Scientist: A single histidine sits among the leucines, isoleucines and polar residues of the site on our target, a STAS domain-containing protein from Gammaproteobacteria.

The target sequence is MFGNEWMTTHMAESITYQLEKFSDISKAESLHEKLESYLNDGVNVSIDASQVERIDTSAMQILLSLFATMEKQHMQYSISNPSEPFVKAASLLGVSEFLKLQH

The starting minibinder is MSLKEKLVEIANEIVEEEGANPFDFSNILEFLKIFNKKMIKLFKEDPELKKEFEEVVEELGISSGSGIDENGRLVILRKKDGEWEIVGVEKLSQ

The two are predicted to dock like this:
Amino acid sequence: MFGNEWMTTHMAESITYQLEKFSDISKAESLHEKLESYLNDGVNVSIDASQVERIDTSAMQILLSLFATMEKQHMQYSISNPSEPFVKAASLLGVSEFLKLQH
Amino acid sequence: MSLKEKLVEIANEIVEEEGANPFDFSNILEFLKIFNKKMIKLFKEDPELKKEFEEVVEELGISSGSGIDENGRLVILRKKDGEWEIVGVEKLSQ
């Protein structure tokens, strides 16, 4: 019965993943691995970007690919508490609307 | 061929030849790795494009779409109105 309960409670459950202060290429593999586990488990994801001081485009691209995949699978995703540097980076890359940011 | 057109061509080659789609999470790391290799090869073959890219990266800051740092460069490409375009970037503060 665990599989059925898990699938029927997906609206009430999500996992928060907190981005590190510095999200660059050196951490791209570990970021991808962690987020992949959530995706494989079918868990909705909230990305906490409150601590971000610098994010490069590789980390941003990984988030974009995650959200695009989750959208296709009808999973829920969000960015919570985005820091000013995160918002600025998303704005510069033109992805604010895709990430559901308001700037 | 312009820098934008060359980079879009590379992205399309990766999707077509390797099946590594940047909008598919299972493929994103493979896509970034291959794109970087192809871009390095492009710049070895065309120093004028390399110079143009260096100017864009310096103006936009150190961030790149593939995670290229102070020594590397990558341009984030997105599809808008059926066309691939280079996304503009301002320098990020430290």
């Amino acid at each position: 019965m665990f599989g059925n309960e898990w699938m029927t409670t997906h609206m009430a459950e999500s996992i928060t993943y907190q981005l590190e202060k510095f999200s660059d290429i050196s951490k791209a593999e570990s970021l991808h691995e962690k987020l992949e586990s959530y995706l494989n488990d079918g868990v909705n994801v909230s990305i906490d970007a409150s601590q971000v001081e610098r994010i490069d485009t590789s980390a941003m691209q990984i988030l974009l690919s995650l959200f695009a995949t989750m959208e296709k699978q009808h999973m829920q995703y969000s960015i919570s508490n985005p820091s000013e540097p995160f918002v600025k980076a998303a704005s510069l890359l033109g992805v604010s609307e895709f990430l559901k940011l308001q700037h | 061929m312009s820098l934008k057109e060359k980079l879009v061509e590379i992205a399309n080659e990766i999707v077509e030849e390797e099946g590594a789609n940047p909008f598919d999470f299972s493929n994103i790391l493979e896509f970034l790795k291959i794109f970087n290799k192809k871009m390095i090869k492009l710049f070895k073959e065309d120093p004028e494009l390399k110079k143009e890219f260096e100017e864009v990266v310096e103006e936009l800051g150190i961030s790149s779409g593939s995670g290229i740092d102070e020594n590397g460069r990558l341009v984030i490409l997105r599809k808008k109105d059926g066309e691939w375009e280079i996304v503009g970037v301002e320098k990020l503060s430290q």

Colleague: That histidine is the target's H32. Every structure and outcome we discuss comes from computation, with no affinity measured.

Scientist: Mutations are always in the binder, and each design is compared with the working design, the best so far. What about S64→T/G88→E? S64 hydrogen-bonds to the target's T57, and G88 grazes its L92 and L93.

Colleague: Predicted binding is about the same, so neither is kept. The binder shifts, leaving T64 just brushing target D24 and D56 and E88 without a steady contact. New backbone hydrogen bonds from binder P22 and F25 to target S65 may offset the lost bond.

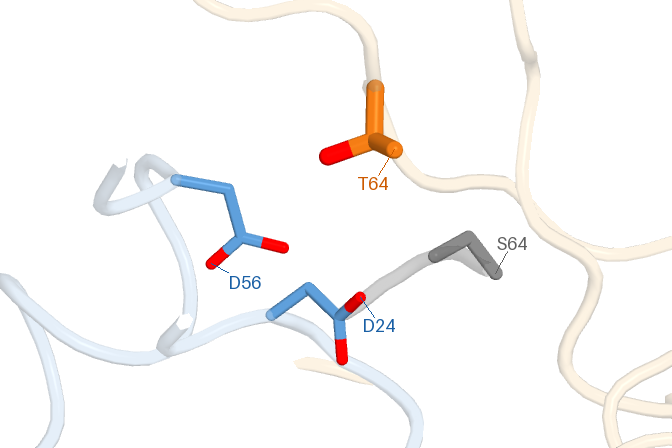
S64→T near target D24 and D56, with the old binder overlaid on the new pose, the old side chain gray, the new one orange and target residues blue. Dashes in these pictures mark polar contacts in a single prediction; a bond that most other predictions lack is treated as absent in the text.

Scientist: And S63→L/G65→F/I76→M/L92→V? S63 rests on target D56, G65 skims S58, I76 lies against T57 and L93, and the binder's L92 has no steady partner.

Colleague: Expected binding is essentially unchanged, and the working design stays. In a shifted pose, M76 meets target I25, while the other three make no lasting contact. The added hydrophobic bulk seems to find little to cover.

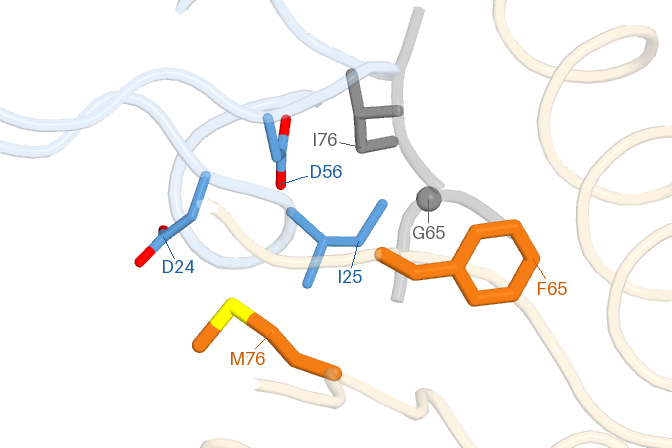
I76→M/G65→F with target D24, I25 and D56, the old binder overlaid on the new pose.

Scientist: What of F25→Y/E90→Y? E90 has no stable contact. F25 nestles among the target's H32, L35, E36, L39, I62, S65, L66 and T69, and its backbone hydrogen-bonds to H32 and T69.

Colleague: Predicted binding holds level, so we keep neither. Despite a shift in pose, Y25 retains all those contacts, adds a backbone bond to target S65 and bonds its hydroxyl to the H32 backbone. Y90 finds no partner. The pocket apparently accepts either ring.

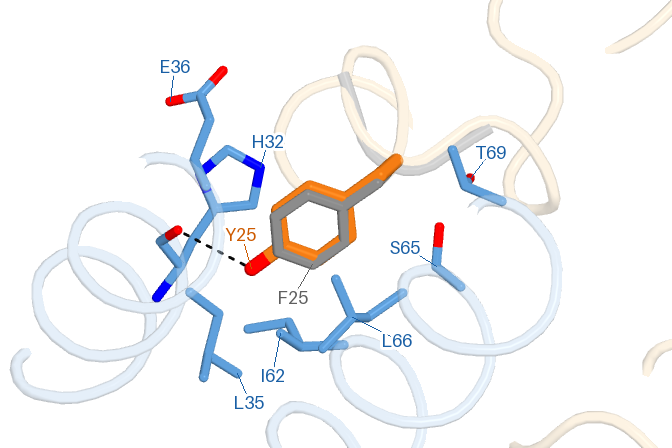
F25→Y among target H32, L35, E36, I62, S65, L66 and T69.

Scientist: How about F25→L/I28→Q/G67→V/G88→N? F25 fills that pocket, and I28 leans on target Q61, I62 and S65. G67 grazes target I25, T57 and S58, and G88 grazes L92 and L93.

Colleague: This is expected to be a weaker binder, and it is dropped. No reliable pose emerges. Losing the ring and putting a polar amide beside it could both hurt, but the four mutations can't be separated.

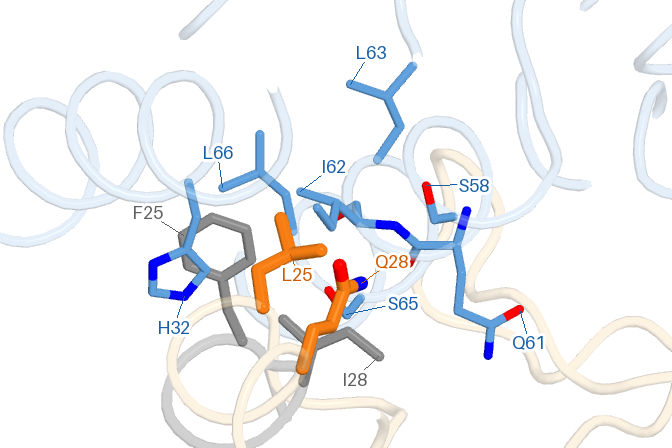
F25→L/I28→Q overlaid on the earlier pose, near target H32, Q61, I62, S65 and L66.

Scientist: Then F25→I/I28→L/G65→S? F25 and I28 sit side by side on the target's helices, and G65 only skims its S58.

Colleague: Predicted binding is weaker, so the working design stands. The placement is too uncertain to read contacts. Positions 25 and 28 both remain hydrophobic, which suggests that shape matters too: isoleucine lacks the reach and flat face of phenylalanine.

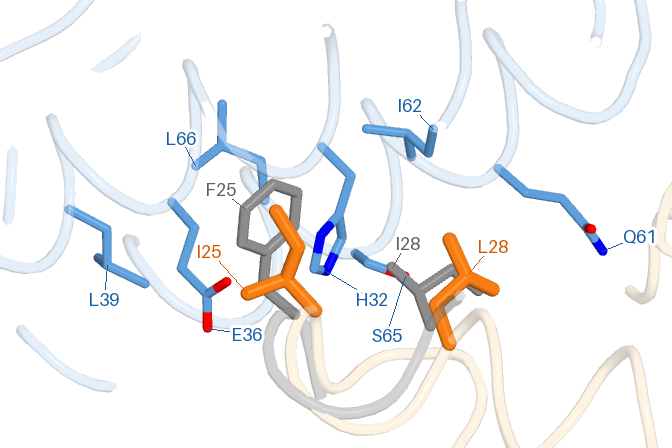
F25→I/I28→L beside target H32, E36, L39, Q61, I62, S65 and L66.

Scientist: What happens with G67→R/V89→I? G67 lightly touches target I25, T57 and S58, and V89 has no regular partner.

Colleague: Binding is predicted to be similar, and neither is retained. The pose moves, and neither new side chain settles on the target. Binder F23 gains a backbone bond to target T69 and binder L32 reaches Q61, without evident benefit.

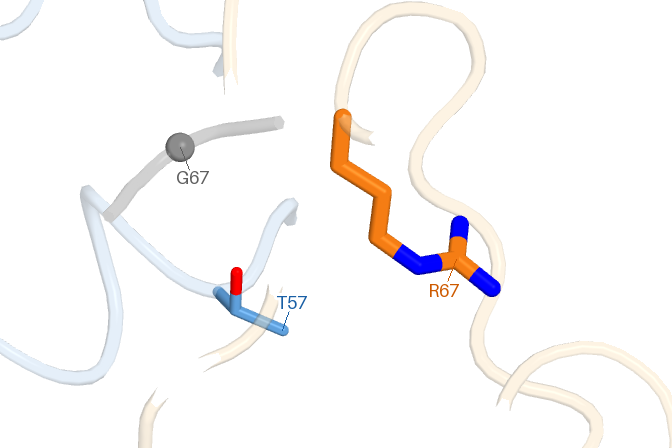
G67→R near target T57, the old binder overlaid on the new pose.

Scientist: And I28→D/S64→L/S66→A? I28 contacts target Q61, I62 and S65, while S64 and the backbone of S66 hydrogen-bond to T57.

Colleague: Predicted binding is much weaker, and we discard the design. There is no dependable pose. Aspartate would press a charge against the target's hydrophobic I62, a plausible cost, though both serine hydroxyls disappear too.

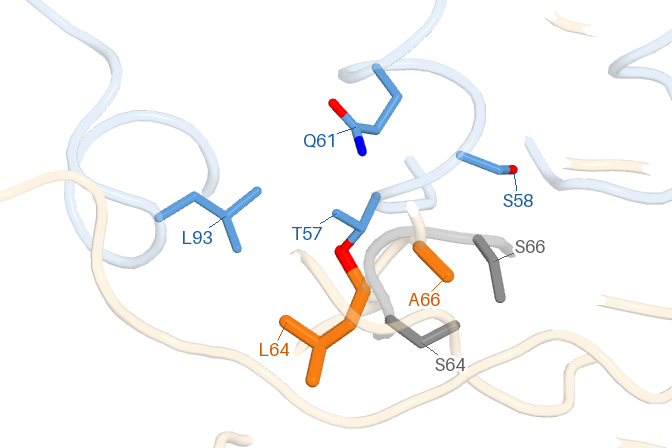
S64→L/S66→A near target T57, S58, Q61 and L93.

Scientist: What about F25→N/S63→L/S64→L? F25 occupies the H32 pocket, S63 touches target D56, and S64 bonds to T57.

Colleague: We expect a weaker binder and leave it behind. Its position on the target is unresolved. S63→L was tolerated in another combination, so suspicion falls more on S64→L and on asparagine, which is small and polar for a leucine-lined pocket.

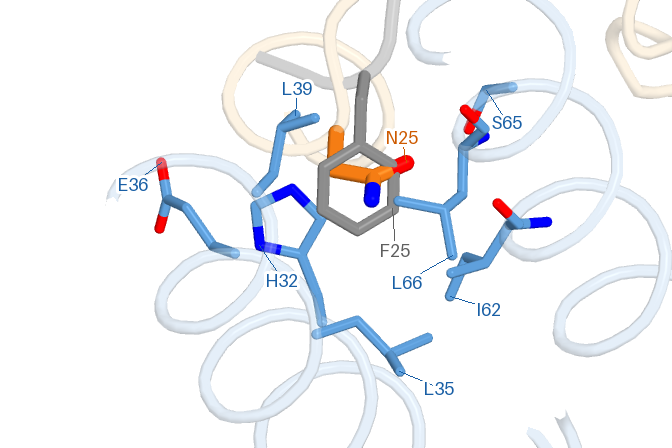
F25→N overlaid on the earlier pose, among target H32, L35, E36, L39, I62, S65 and L66.

Scientist: How does P22→K/I28→Q fare? P22 brushes target Q61 and S65, and I28 lies against both of those and I62.

Colleague: Weaker binding is predicted, so both are set aside. No trustworthy complex forms, even with F25 intact. Glutamine may cover target I62 poorly, or losing proline may loosen the loop leading into F25.

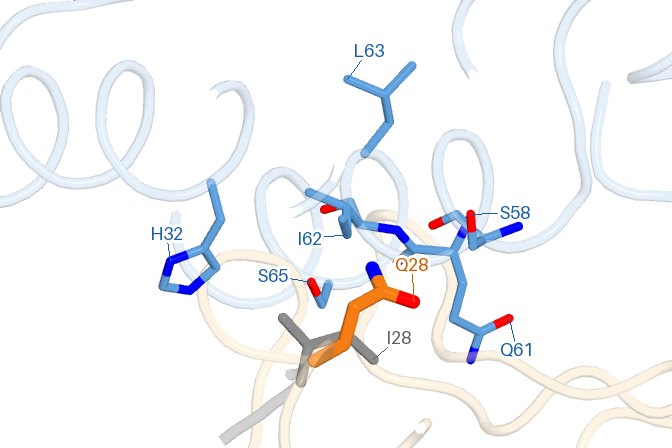
I28→Q overlaid on the earlier pose, near target H32, S58, Q61, I62 and S65.

Scientist: And F25→L/L32→A/S63→Y/E90→F? F25 sits in its pocket, binder L32 rests on target S58, S63 rests on D56, and E90 has no steady contact.

Colleague: It is expected to be a far weaker binder, and nothing carries over. The pose is again uncertain. Shrinking both F25 and L32 probably strips away packing that aromatics elsewhere can't replace.

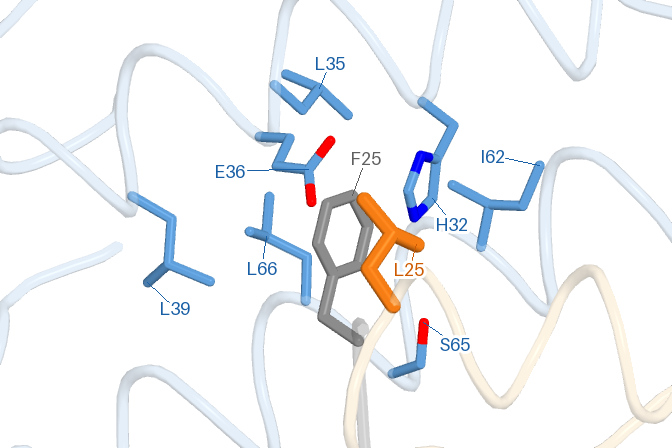
F25→L overlaid on the earlier pose, among target H32, L35, E36, L39, I62, S65 and L66.

Scientist: What of S63→K/R73→Y/V87→P? S63 contacts target D56, R73 has no stable partner, and V87 lies on target L93.

Colleague: Predicted binding is stronger, and this becomes the working design. P87 sits against target G94, K63 just grazes R54, and Y73 makes no steady contact. Binder I76 gains target L64, binder L32 trades S58 for Q61, and F23 gains a backbone bond to T69. The interface may be better seated, perhaps through proline stiffening its loop, but no single mutation can take credit.

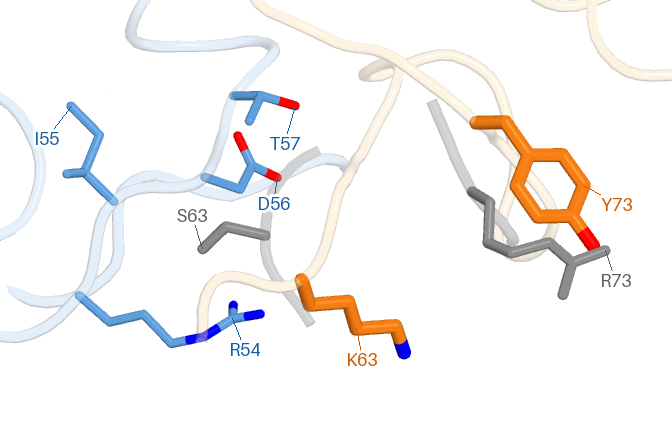
S63→K/R73→Y with target R54, I55, D56 and T57.

Scientist: From there, I62→T/L74→Q? The binder's I62 now rests on target L93, and L74 on target S58.

Colleague: This is expected to be a stronger binder, so both join the working design. T62 has no steady contact and Q74 lies against target T57. Binder L32 regains S58, while F23 loses A68. Glutamine may suit that polar edge better than leucine, though the contacts don't clearly explain the gain.

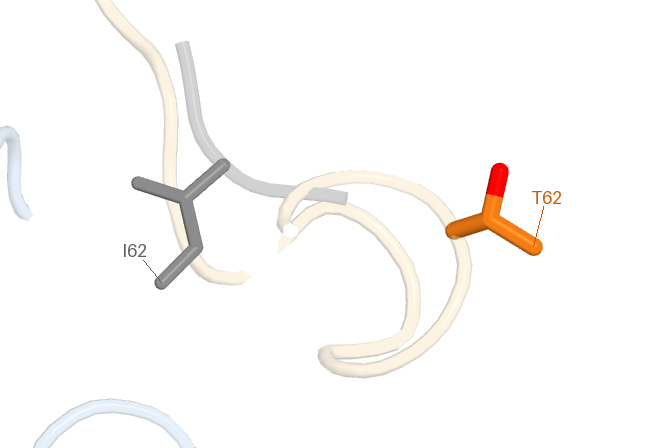
I62→T, with the old binder overlaid on the new pose and no target residue close enough to draw.

Scientist: How about P22→H/F25→T/D69→E/I76→Q? P22 grazes target Q61 and S65, and F25 fills its pocket. D69 now forms a salt bridge with target R54 and pairs backbones with I55. I76 spans target T57, M60, Q61, L64 and L93.

Colleague: Binding is predicted to be much weaker, and the working design stays. No convincing pose is found. Two well-packed hydrophobic residues turn polar together, which likely undermines both patches.

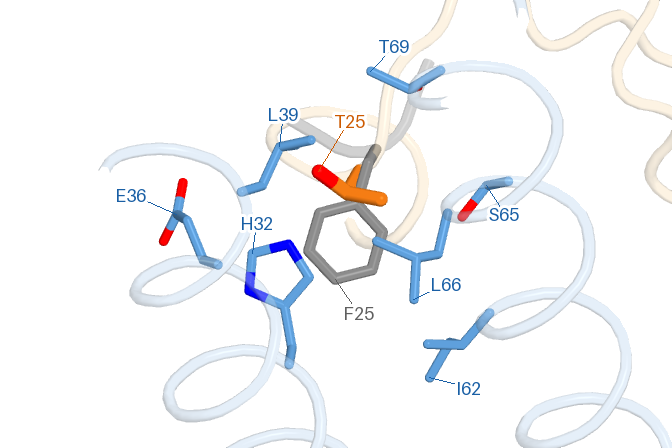
F25→T overlaid on the earlier pose, among target H32, E36, L39, I62, S65, L66 and T69.

Scientist: And F23→M/N36→R/R78→V/L92→F? F23 skims target S65, A68 and T69. R78 began with a hydrogen bond to the target's G94 backbone. Binder N36 and L92 have no regular partners.

Colleague: Stronger binding is predicted, and all four enter the working design. M23 settles on target A68 and V78 on F98, while binder P22 gains a backbone bond to Q61. R36 and F92 make no steady contact. Extra nonpolar packing is a reasonable explanation, though no mutation is isolated.

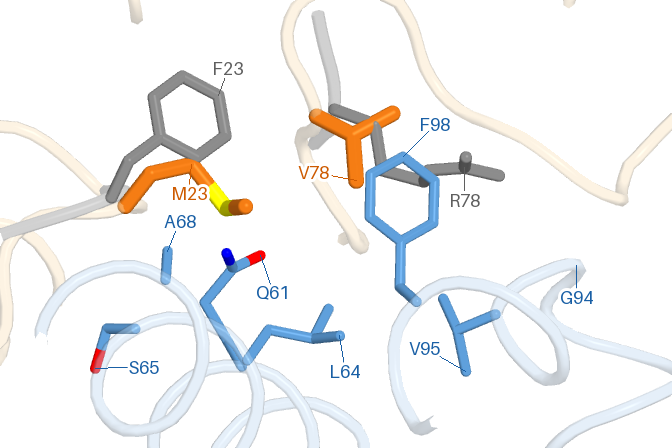
F23→M/R78→V with target Q61, L64, S65, A68, G94, V95 and F98.

Scientist: What about L32→I/N71→D/Q74→L/I76→A? Binder L32 now touches target Q61 and I62, and N71 grazes D24, I25 and D56. Q74 rests on T57, and I76 covers T57, M60, Q61, L64 and L93.

Colleague: Predicted binding is far weaker, so we keep none. A76 only brushes target Q61, L64 and V95, I32 retains just Q61, and D71 has no steady partner. L74 contacts T57 and S58, with a backbone bond to T57, but binder G67 loses its pairing with target I55. The gap left by alanine is a likely contributor.

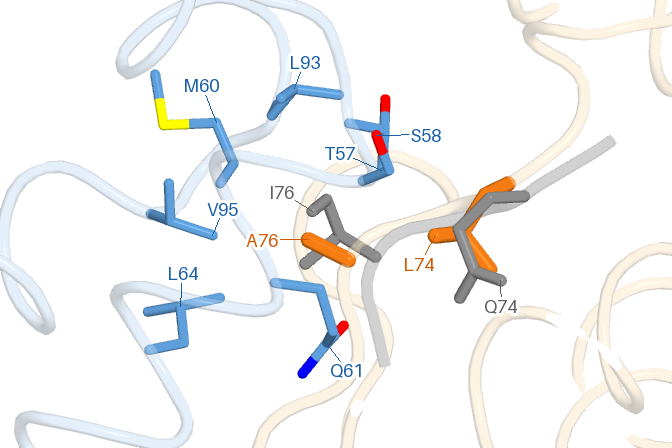
I76→A/Q74→L near target T57, S58, M60, Q61, L64, L93 and V95.

Scientist: Then M23→T/I28→Q/G67→I/G88→H? M23 lies on target A68, and I28 on I62 and S65. G67 pairs backbones with target I55, and G88 skims L92, L93 and G94.

Colleague: A much weaker binder is expected, and it is dropped. Q28 still reaches target Q61, I62 and S65, but T23 only grazes S65 and H88 only L93. I67 loses the backbone pairing, and binder P22 lets go of Q61. Arginine was tolerated at 67 before that pairing appeared, so glycine may matter particularly in this arrangement.

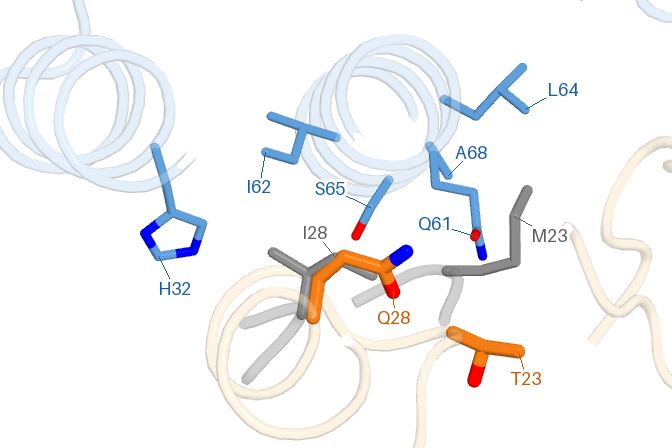
I28→Q/M23→T with target H32, Q61, I62, L64, S65 and A68.

Scientist: And F25→I/L60→V/D69→E/V78→A? F25 fills the H32 pocket, L60 rests on target L93, and V78 on F98. D69 pairs backbones with target I55 and now sits near the like-charged D24.

Colleague: Predicted binding is much weaker, and the working design stands. The pose shifts. Binder I25 keeps its backbone bonds and touches target H32, L66 and T69, but misses L35, E36, L39 and S65. V60 and E69 lose their contacts, while A78 still meets F98. An underfilled pocket probably contributes, along with those other losses.

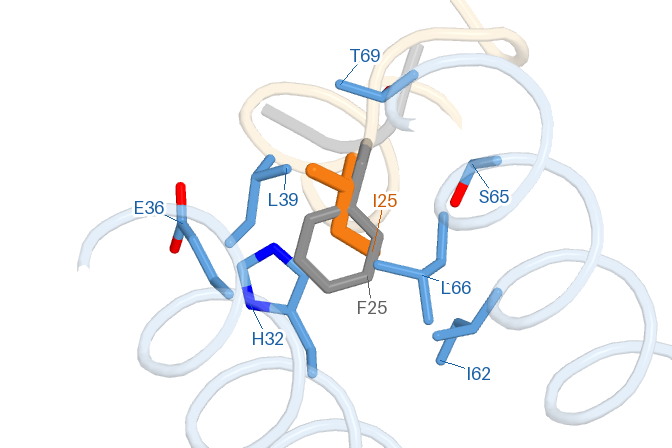
F25→I among target H32, E36, L39, I62, S65, L66 and T69.

Scientist: Which design comes out best overall?

Colleague: The one carrying F23→M/N36→R/I62→T/S63→K/R73→Y/L74→Q/R78→V/V87→P/L92→F. Its predicted binding is much stronger than the starting design's, with a confidently modelled interface.

Its sequence is MSLKEKLVEIANEIVEEEGANPMDFSNILEFLKIFRKKMIKLFKEDPELKKEFEEVVEELGTKSGSGIDENGYQVILVKKDGEWEIPGVEKFSQ

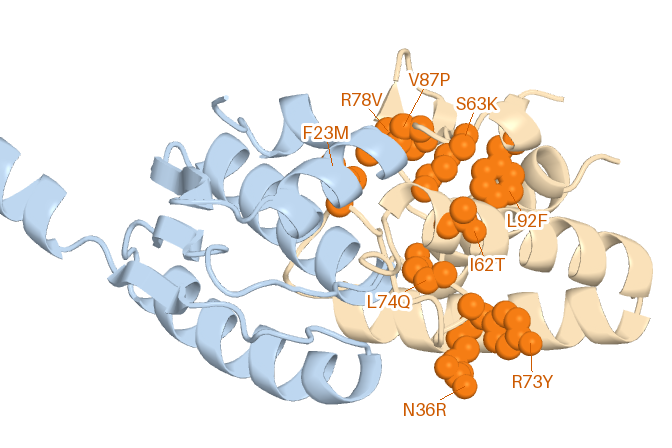
The whole final complex, with the target pale blue, the binder pale orange and side chains that differ from the start as orange spheres.

Scientist: So what does this target want from a binder?

Colleague: The predictions favor an aromatic ring at binder position 25, phenylalanine or tyrosine, filling the pocket around target H32, L35, L39 and L66, with backbone bonds to H32 and T69. Beside it they favor hydrophobic support: I28 and L32 on target I62, L29 near H32, and M23 on A68.

A second patch favors nonpolar side chains too, with binder I76 over target M60, L64 and L93, L60 and I68 on L93, V78 on F98 and P87 on G94. The polar edge suits backbone pairing from binder G67 and D69 to target I55, with E70 and Q74 at T57.

The predictions argue against nonaromatic residues at 25, polar or charged ones at 28, and small or polar ones at 76, while bulk added away from these patches offers no clear gain. Because the mutations come in groups, each preference remains an inference.